Scientist: The target is a transcription regulator TrmB N-terminal domain-containing protein from Chloroflexota.

Target sequence: MFGSKQGKQQRLDQYEALLAETPLTAAELAYRLGVPRSTVIRDLPLLEERGLLLSEDEEGRLHMFRRWW

Starting nanobody, numbered sequentially along the chain: EVQLVESGGGVVQPGGSLRLSCAASGFTFFLIYMSWVRQAPGKGPEWVSYINYGGGGTRYADSVKGRFTISRDNSKNTLYLQMNSLRPEDTALYYCAKPEPRTGRFTFDLSSQGTLVTVSS

A model of the two together, with the target as the first chain:
């Protein structure tokens, strides 16, 4: 499988864009991107490098926030 | 149901050490950033430390930097705070916190028990 640095950054861009519109589960993000859920799980914490944080609601949907500190 | 259970507090002399633990359940621990927050008698809550999901990204309040170390064990769903070189001003009720889902902020109006740390000479 092709794991270029640009590919990862493009996936992070997509997570950011999708989560900016509405909270989504990791499975929904995986479906939207056409990647395994395990890829999404490995990728999502990297959003912190962009100053973005995640929280999880009762339905497993991920809510995205700009770090306030 | 989300549960966070703190332990490890106690009474210690200035210069002493304590290790706090927080057992977590009811959410996807390894994906969620966590914090320690403390509330000293007669004061408002104070953020102490932050850790990202994997444990490599940590931050500390200036008042504890260099003395406290936050860590996590994602296989045990447990958050830790190693507190060294304790001072009387560290006396407080300590809570672990996960972010509120819809705001991403840590709750400072805690009704949970927490774990009490008393540093007295």
């Amino acid at each position: 499988m092709f794991g270029s640095k640009q590919g990862k950054q493009q996936r992070l861009d997509q997570y950011e864009a999708l989560l900016a519109e509405t909270p989504l589960t990791a499975a929904e993000l995986a479906y939207r991107l056409g990647v395994p859920r395990s890829t999404v799980i490995r990728d999502l914490p990297l959003l912190e490098e962009r100053g973005l944080l995640l929280s999880e609601d009762e339905e497993g949907r991920l809510h995205m926030f700009r770090r306030w500190w | 149901e989300v549960q966070l259970v703190e332990s490890g507090g106690g009474v210690v002399q200035p210069g002493g050490s304590l290790r706090l633990s927080c057992a977590a359940s009811g959410f996807t621990f390894f994906l969620i950033y966590m914090s320690w927050v403390r509330q000293a008698p007669g004061k408002g809550p104070e953020w102490v430390s932050y850790i990202n999901y994997g444990g490599g990204g940590t931050r500390y309040a200036d008042s504890v930097k260099g003395r406290f170390t936050i860590s996590r064990d994602n296989s045990k769903n447990t958050l830790y705070l190693q507190m060294n070189s304790l001072r009387p001003e560290d006396t407080a009720l300590y809570y672990c916190a996960k972010p509120e889902p819809r705001t991403g902020r840590f709750t400072f109006d805690l009704s949970s028990q927490g774990t009490l740390v008393t540093v007295s000479s």

Colleague: Every structure and binding effect here is computed rather than measured.

Scientist: Does the nanobody's Y33M variant retain less affinity for the target than the starting design?

Colleague: Yes, it is predicted to retain less. The binder's Tyr33 rests against Leu53 and Leu54 on a target strand, and with methionine there is no reliable model of the complex. A flexible chain may cover those leucines less well than a flat ring. The start remains the working design.

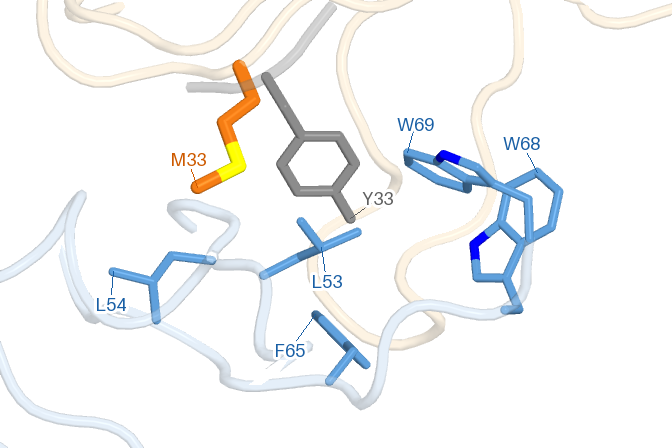
Y33M near target Leu53, Leu54, Phe65, Trp68 and Trp69, with the old side chain gray, the new one orange and target residues blue. The close-ups each come from a single predicted structure, whose polar contacts are dashed; a bond that most other predictions lack is treated as absent in the text.

Scientist: I'd welcome your opinion on whether F30N+Y33W+F106Y pushes affinity up or down.

Colleague: Down, by prediction, so it is set aside. Beforehand, the binder's Phe30 meets target Ile41, its Tyr33 covers the two leucines, and its Phe106 has no consistent partner. The variant cannot be placed with confidence. Disturbing two hydrophobic contacts could be costly, but no single mutation can be blamed.

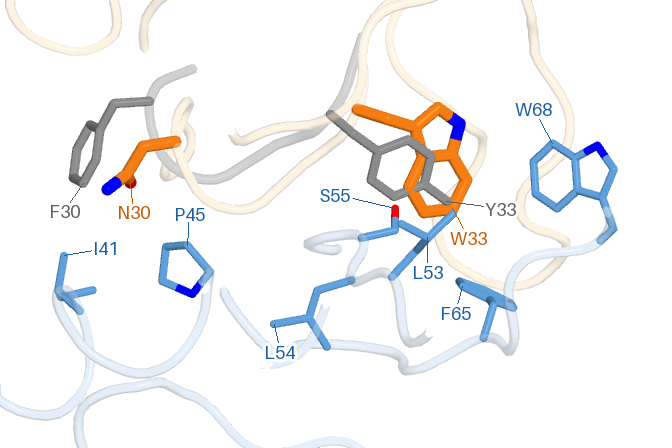
Y33W and F30N with target Ile41, Pro45, Leu53 and Leu54.

Scientist: Does the Y53A variant lose affinity for the target?

Colleague: No, it gains a great deal of predicted affinity. The binder's Tyr53 leans on Pro45 in a target helix, whereas Ala53 makes a backbone hydrogen bond to target Glu48. Removing the bulky ring probably lets the main chain settle against the helix. Y53A joins the working design.

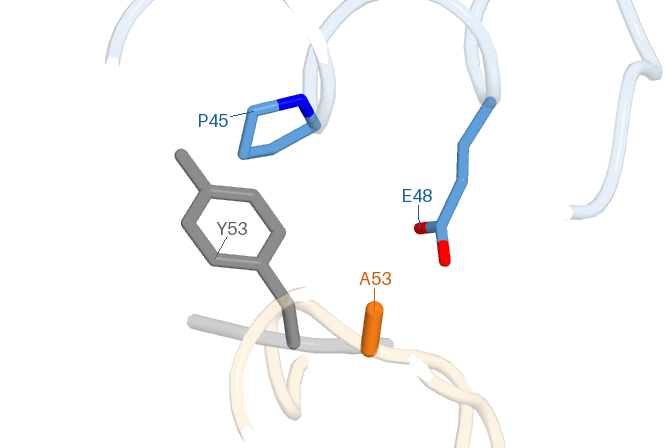
Y53A beside target Pro45 and Glu48.

Scientist: Is Y50F+A53K+G104Y an upgrade?

Colleague: No, a severe predicted downgrade, and it is dropped. In the working design, Tyr50 lies against target Trp69, Ala53 bonds to target Glu48, and Gly104 grazes target Phe65 and Trp68. No trustworthy binding arrangement emerges for the variant. Two tiny residues become large, so crowding is plausible, though this step cannot separate the mutations.

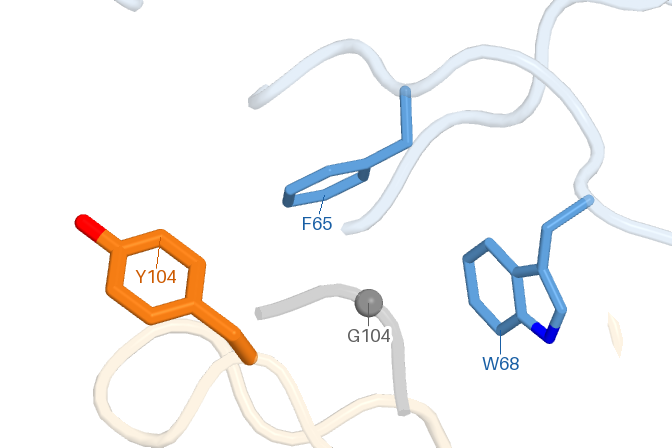
G104Y overlaid on the earlier design's pose, near target Phe65 and Trp68.

Scientist: Would I32R+G54Y+T103Y bind the target weaker than the working design, or stronger?

Colleague: Much weaker, the prediction says, so nothing carries forward. The binder's Ile32 sits against target Ser55 and Glu56, while its Gly54 brushes target Glu48 and its Thr103 skims target Phe65 and Trp68. All three replacements are larger and may not fit, but the variant's placement is too uncertain to tell.

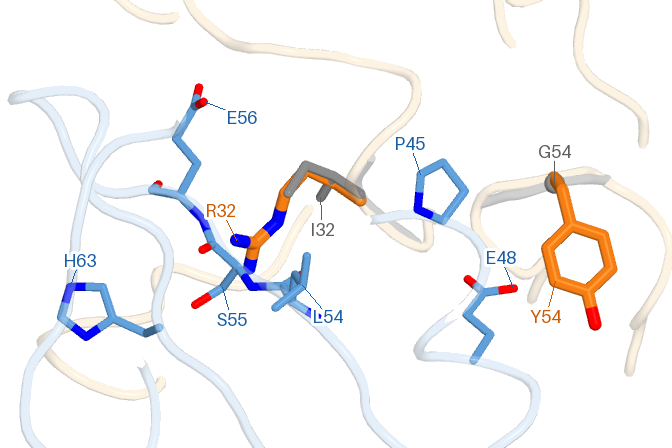
I32R and G54Y overlaid on the earlier design's pose, near target Glu48, Ser55 and Glu56.

Scientist: Can you tell me whether binding gets worse or better with G57K?

Colleague: Worse, as computed. Neither glycine nor lysine at binder position 57 holds a steady contact with the target here, so the contacts don't explain the loss. The working design keeps Gly57.

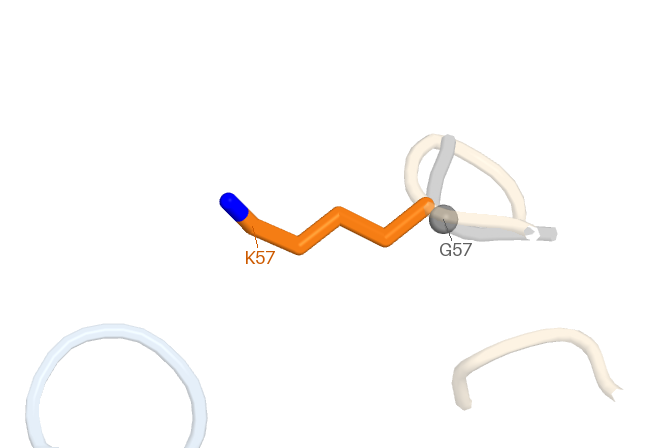
G57K, with no target residue close enough to draw.

Scientist: Does Y33W+G54S+E100D retain less affinity than the working design?

Colleague: Yes, far less in the prediction, and it is rejected. Locally the binder looks fine: Trp33 still meets target Leu53, Ser54 adds a hydrogen bond to target Glu48, and Asp100 stays peripheral. Elsewhere its Tyr50 gains target Leu53, but its Phe30 leaves target Pro45 and its Pro101 loses a backbone hydrogen bond to target Ser55. That suggests a shifted fit whose costs outweigh the new contacts.

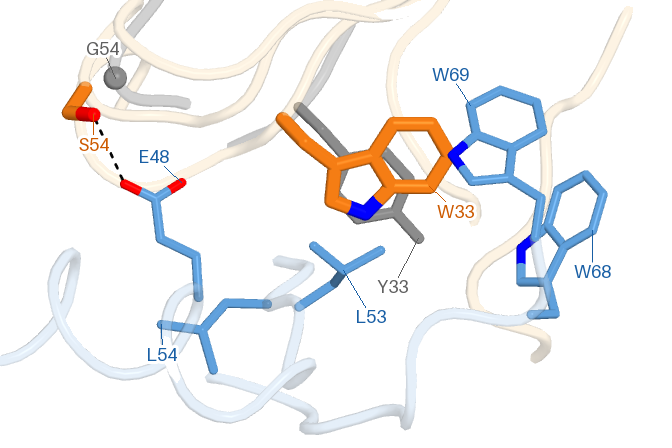
Y33W and G54S with target Glu48, Leu53 and Leu54.

Scientist: In your opinion, does Y50H+N52F+R105N push affinity up or down?

Colleague: Up, according to the prediction. The binder's Asn52 touches and hydrogen-bonds to target Glu48; Phe52 gives up the bond but spreads across target Glu48, Leu53, Arg67 and Trp69. Binder His50 keeps the contact with Trp69, while Asn105 lets go of target Trp68 and Phe30 loses target Pro45. The broad aromatic contact may pay for those losses, though this step alone can't show it. All three mutations enter the working design.

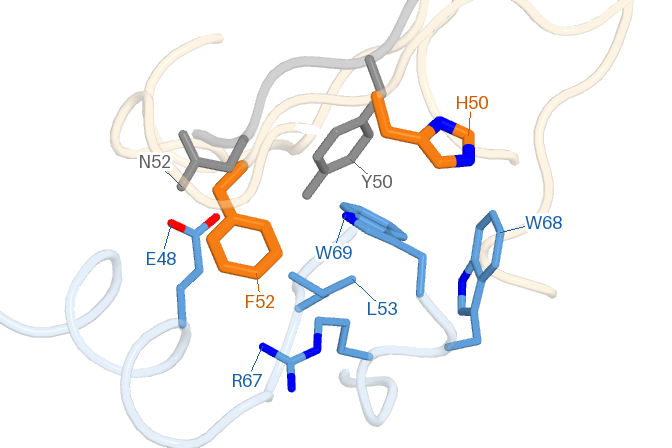
N52F and Y50H with target Glu48, Leu53, Arg67, Trp68 and Trp69.

Scientist: Does F27L+F30H+Y33W lose affinity for the target?

Colleague: Yes, much of the predicted affinity is lost, so the working design stands. Binder position 27 still grazes target Glu56, and position 30 still meets target Ile41. The new Trp33 keeps target Leu53 and Trp69 but loses Leu54. Tryptophan keeps appearing here in poorer variants, which is suggestive, but always alongside other mutations.

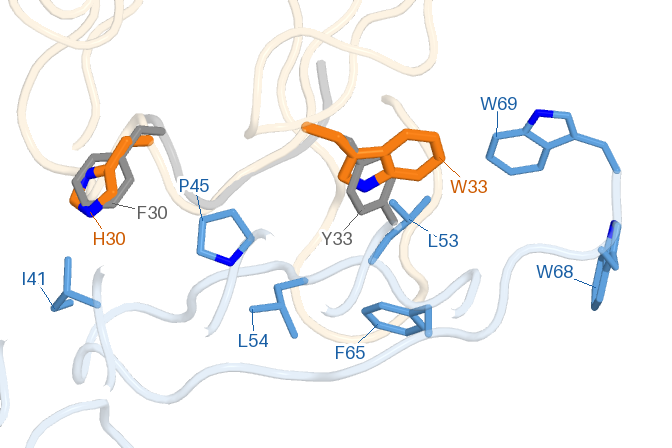
Y33W and F30H with target Ile41, Leu53, Leu54 and Trp69.

Scientist: Is N105R an upgrade?

Colleague: Yes, a predicted upgrade, and it is kept. The binder's Asn105 has no lasting partner, whereas the restored arginine lies against target Trp68, and neighbouring Gly104 gains a backbone hydrogen bond to that same residue. Arginine's long chain and flat, charged tip suit an aromatic face. The earlier triple mutation probably gained despite R105N.

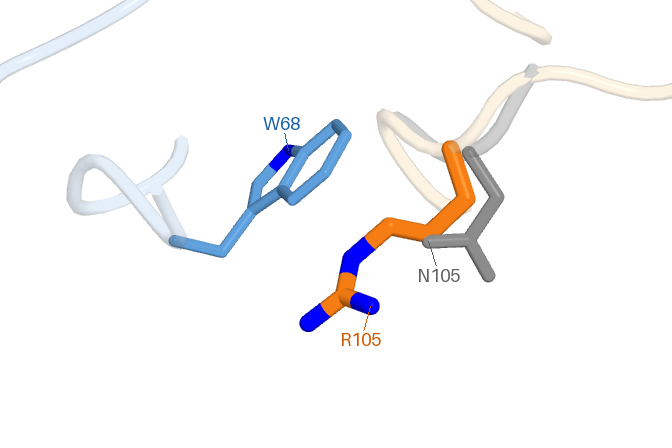
N105R beside target Trp68.

Scientist: Would F106L bind weaker than the working design, or stronger?

Colleague: Weaker is the expectation. The binder's Phe106 now rests on target Trp68, and leucine fails to hold that contact. Its His50 also loses Trp68 while gaining a hydrogen bond to target Trp69, its Gly57 loses a backbone bond to Trp69, and its Ile32 replaces Tyr33 against target Leu54. The phenyl ring seems to support the fit around the tryptophans, and Phe106 stays.

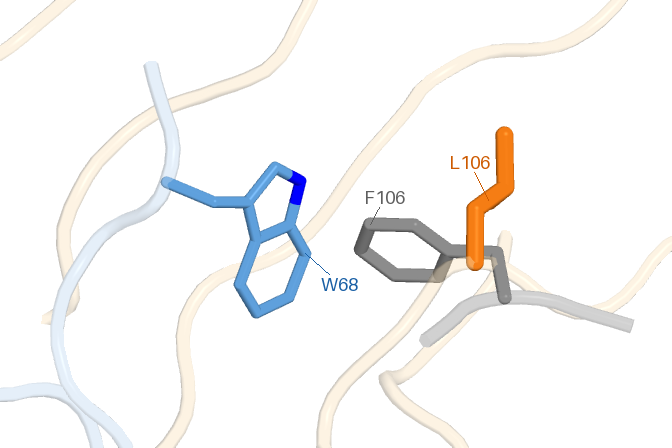
F106L beside target Trp68.

Scientist: Does binding get worse or better with E100D+P101Y+T103G?

Colleague: Far worse, as modelled, so none is adopted. The binder's Tyr101 keeps proline's backbone bond to target Ser55 and its contact with Asp57, trading target Glu56 for His63 and a hydrogen-bonded contact with Glu58. Binder Asp100 stays marginal, and Gly103 loses a faint touch on target Phe65. Meanwhile, the binder's Gly57 and Gly104 lose their backbone bonds to the target tryptophans. Removing a proline and adding a glycine may loosen the loop.

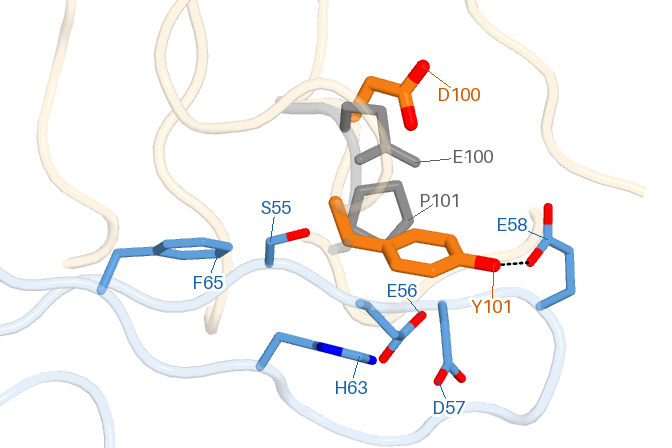
P101Y and E100D with target Ser55, Glu56, Asp57, Glu58 and His63.

Scientist: Does A53H retain less affinity than the working design?

Colleague: Yes, it is predicted to retain much less. The binder's Ala53 bonds through its backbone to target Glu48, and histidine leaves no dependable picture of the complex. Together with the tyrosine result, this suggests there is little room for a ring beside the helix. Alanine stays.

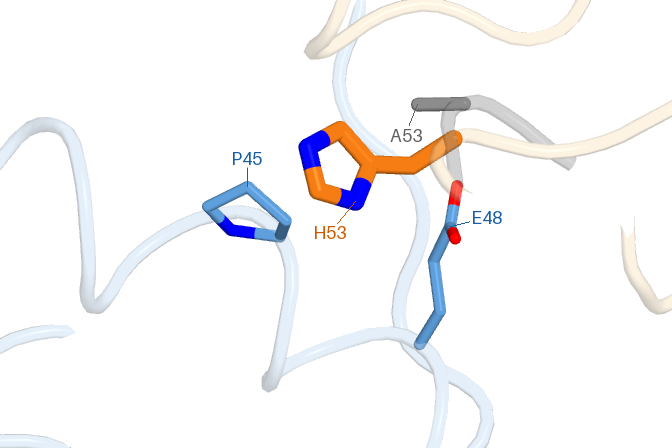
A53H overlaid on the earlier design's pose, near target Pro45 and Glu48.

Scientist: I'd welcome your view on whether H50Y pushes affinity up or down.

Colleague: Neither direction, it seems from the prediction. Either ring sits against target Trp68 and Trp69, although with tyrosine the binder's Gly57 loses its backbone bond to Trp69. His50 remains. Since this reversal is neutral and restoring Arg105 helps, N52F is the likely source of the gain from Y50H+N52F+R105N.

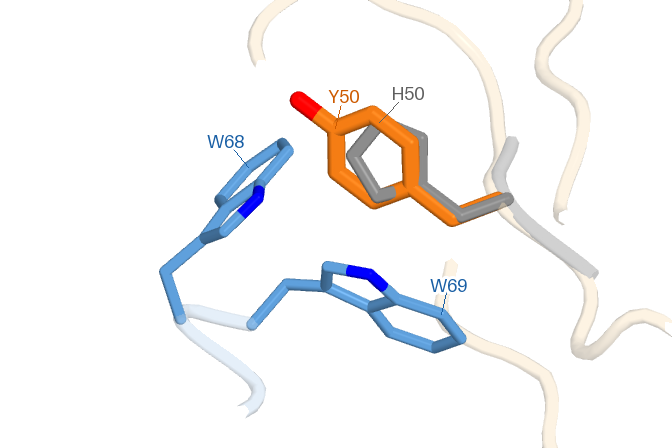
H50Y beside target Trp68 and Trp69.

Scientist: Does Y33H lose affinity for the target?

Colleague: No, predicted affinity is roughly preserved. Tyrosine reaches target Leu53, Leu54 and Trp69, and histidine only Leu53, but the binder's Ile32 picks up Leu54. Its His50, Gly57 and Gly104 each lose an interaction with the target tryptophans, so those losses need not be costly. A modest ring on target Leu53 may be enough. With no clear gain, Tyr33 stays.

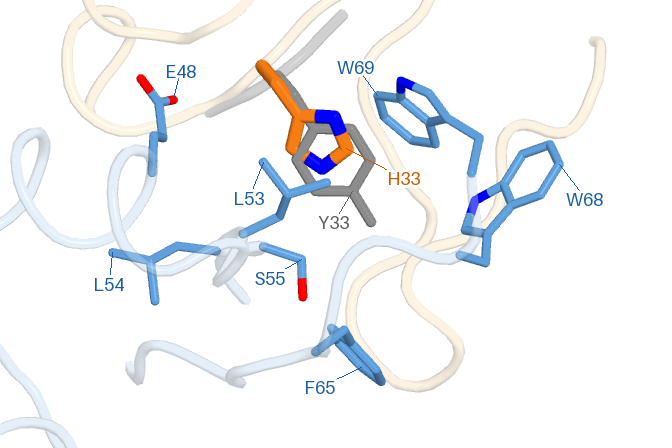
Y33H with target Leu53, Leu54, Trp68 and Trp69.

Scientist: Would F27N bind weaker than the working design, or stronger?

Colleague: Far weaker, by prediction, and the variant has no convincing bound position. The binder's Phe27 only grazes target Glu56, so direct contacts don't account for this. A phenylalanine here often tucks into the nanobody and supports its first binding loop, which asparagine may fail to do. Phe27 is retained.

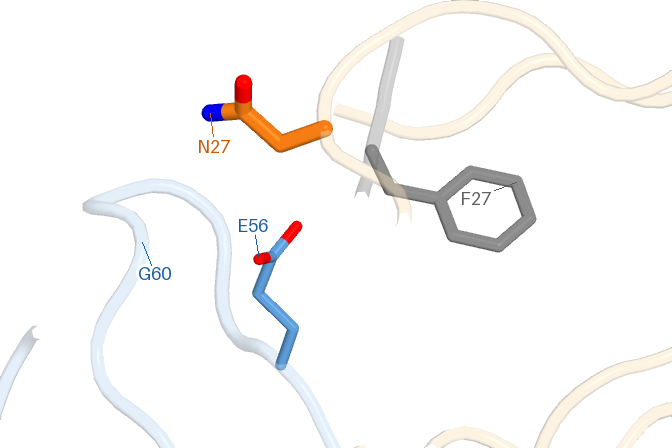
F27N overlaid on the earlier design's pose, near target Glu56 and Gly60.

Scientist: Is A53H+R102Y+R105W an upgrade?

Colleague: No, a large computed downgrade, and it is discarded. It replaces the binder's Ala53 at target Glu48, its Arg102, which forms salt bridges with target Asp57 and Glu58, and its Arg105 on target Trp68. The new contacts cannot be modelled reliably. A53H is very damaging alone, so this says little about either arginine.

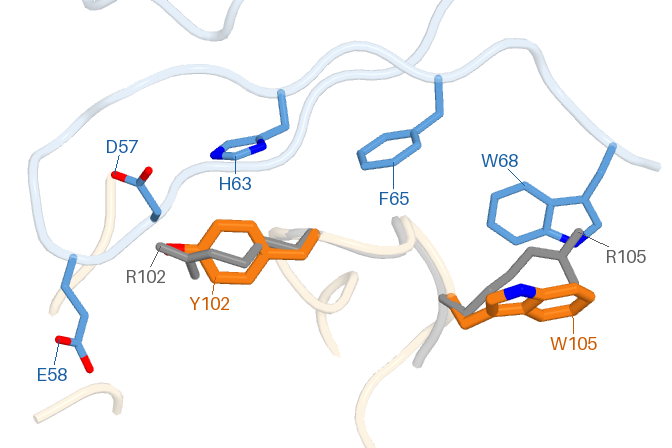
R102Y and R105W overlaid on the earlier design's pose, near target Asp57, Glu58 and Trp68.

Scientist: Can you tell me whether binding gets worse or better with F30S?

Colleague: Better, the prediction says. The binder's Phe30 presses on target Ile41, while serine only brushes Ile41 and Pro45. The binder's Leu31 now takes up the contact with Ile41, so shrinking one side chain may let its neighbour fit the helix better. F30S joins the working design.

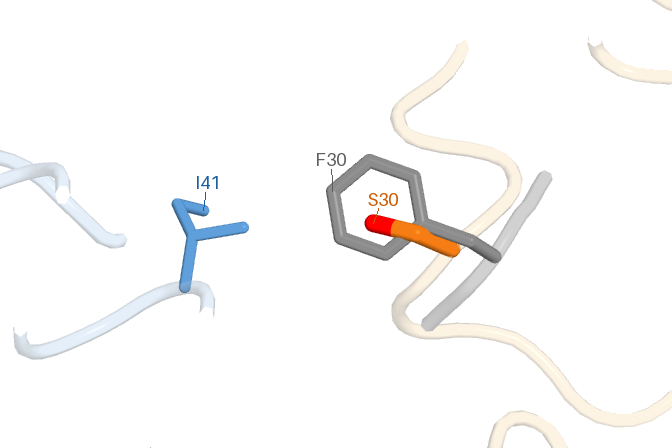
F30S beside target Ile41.

Scientist: Which design comes out best overall?

Colleague: The one carrying F30S+Y50H+N52F+Y53A. It is predicted to bind far better than the start, with a confidently modelled interface.

Its sequence is: EVQLVESGGGVVQPGGSLRLSCAASGFTFSLIYMSWVRQAPGKGPEWVSHIFAGGGGTRYADSVKGRFTISRDNSKNTLYLQMNSLRPEDTALYYCAKPEPRTGRFTFDLSSQGTLVTVSS

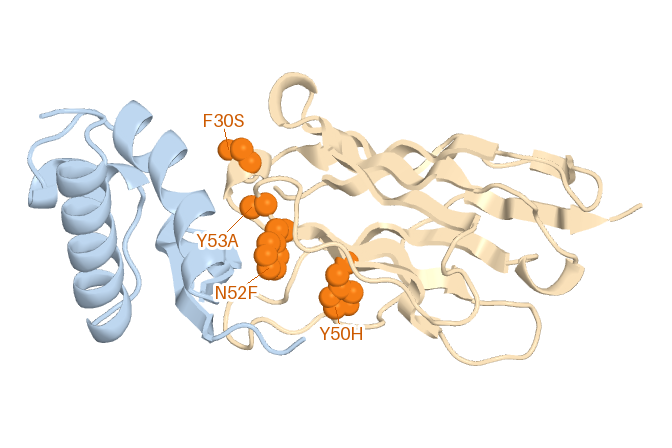
The whole final complex, with the target pale blue, the binder pale orange and side chains that differ from the start as orange spheres.

Scientist: So what does this target want from a binder?

Colleague: Along the target helix, the predictions favor a hydrophobic residue with small ones nearby. The binder's Leu31 covers target Ile41, Leu44 and Pro45, plus strand residue Leu62, and serine beats phenylalanine at binder position 30. Its Ala53 and Gly54 offer backbone hydrogen bonds to target Glu48.

Around target Leu53, Trp68 and Trp69, they favor flat side chains on the binder: phenylalanine at 52 and 106, tyrosine or histidine at 33 and 50, and arginine at 105. The target strand from Ser55 to Asp57 is held by the binder's Thr28, Ile32, Lys98, Pro99 and Pro101, through close fit and hydrogen bonds.

In the binder, the predictions argue against a ring at 53, asparagine at 27, methionine at 33, lysine at 57 and leucine at 106. Tryptophan at 33 and remodelling of positions 100 to 104 also look risky, though that evidence comes only from combined mutations.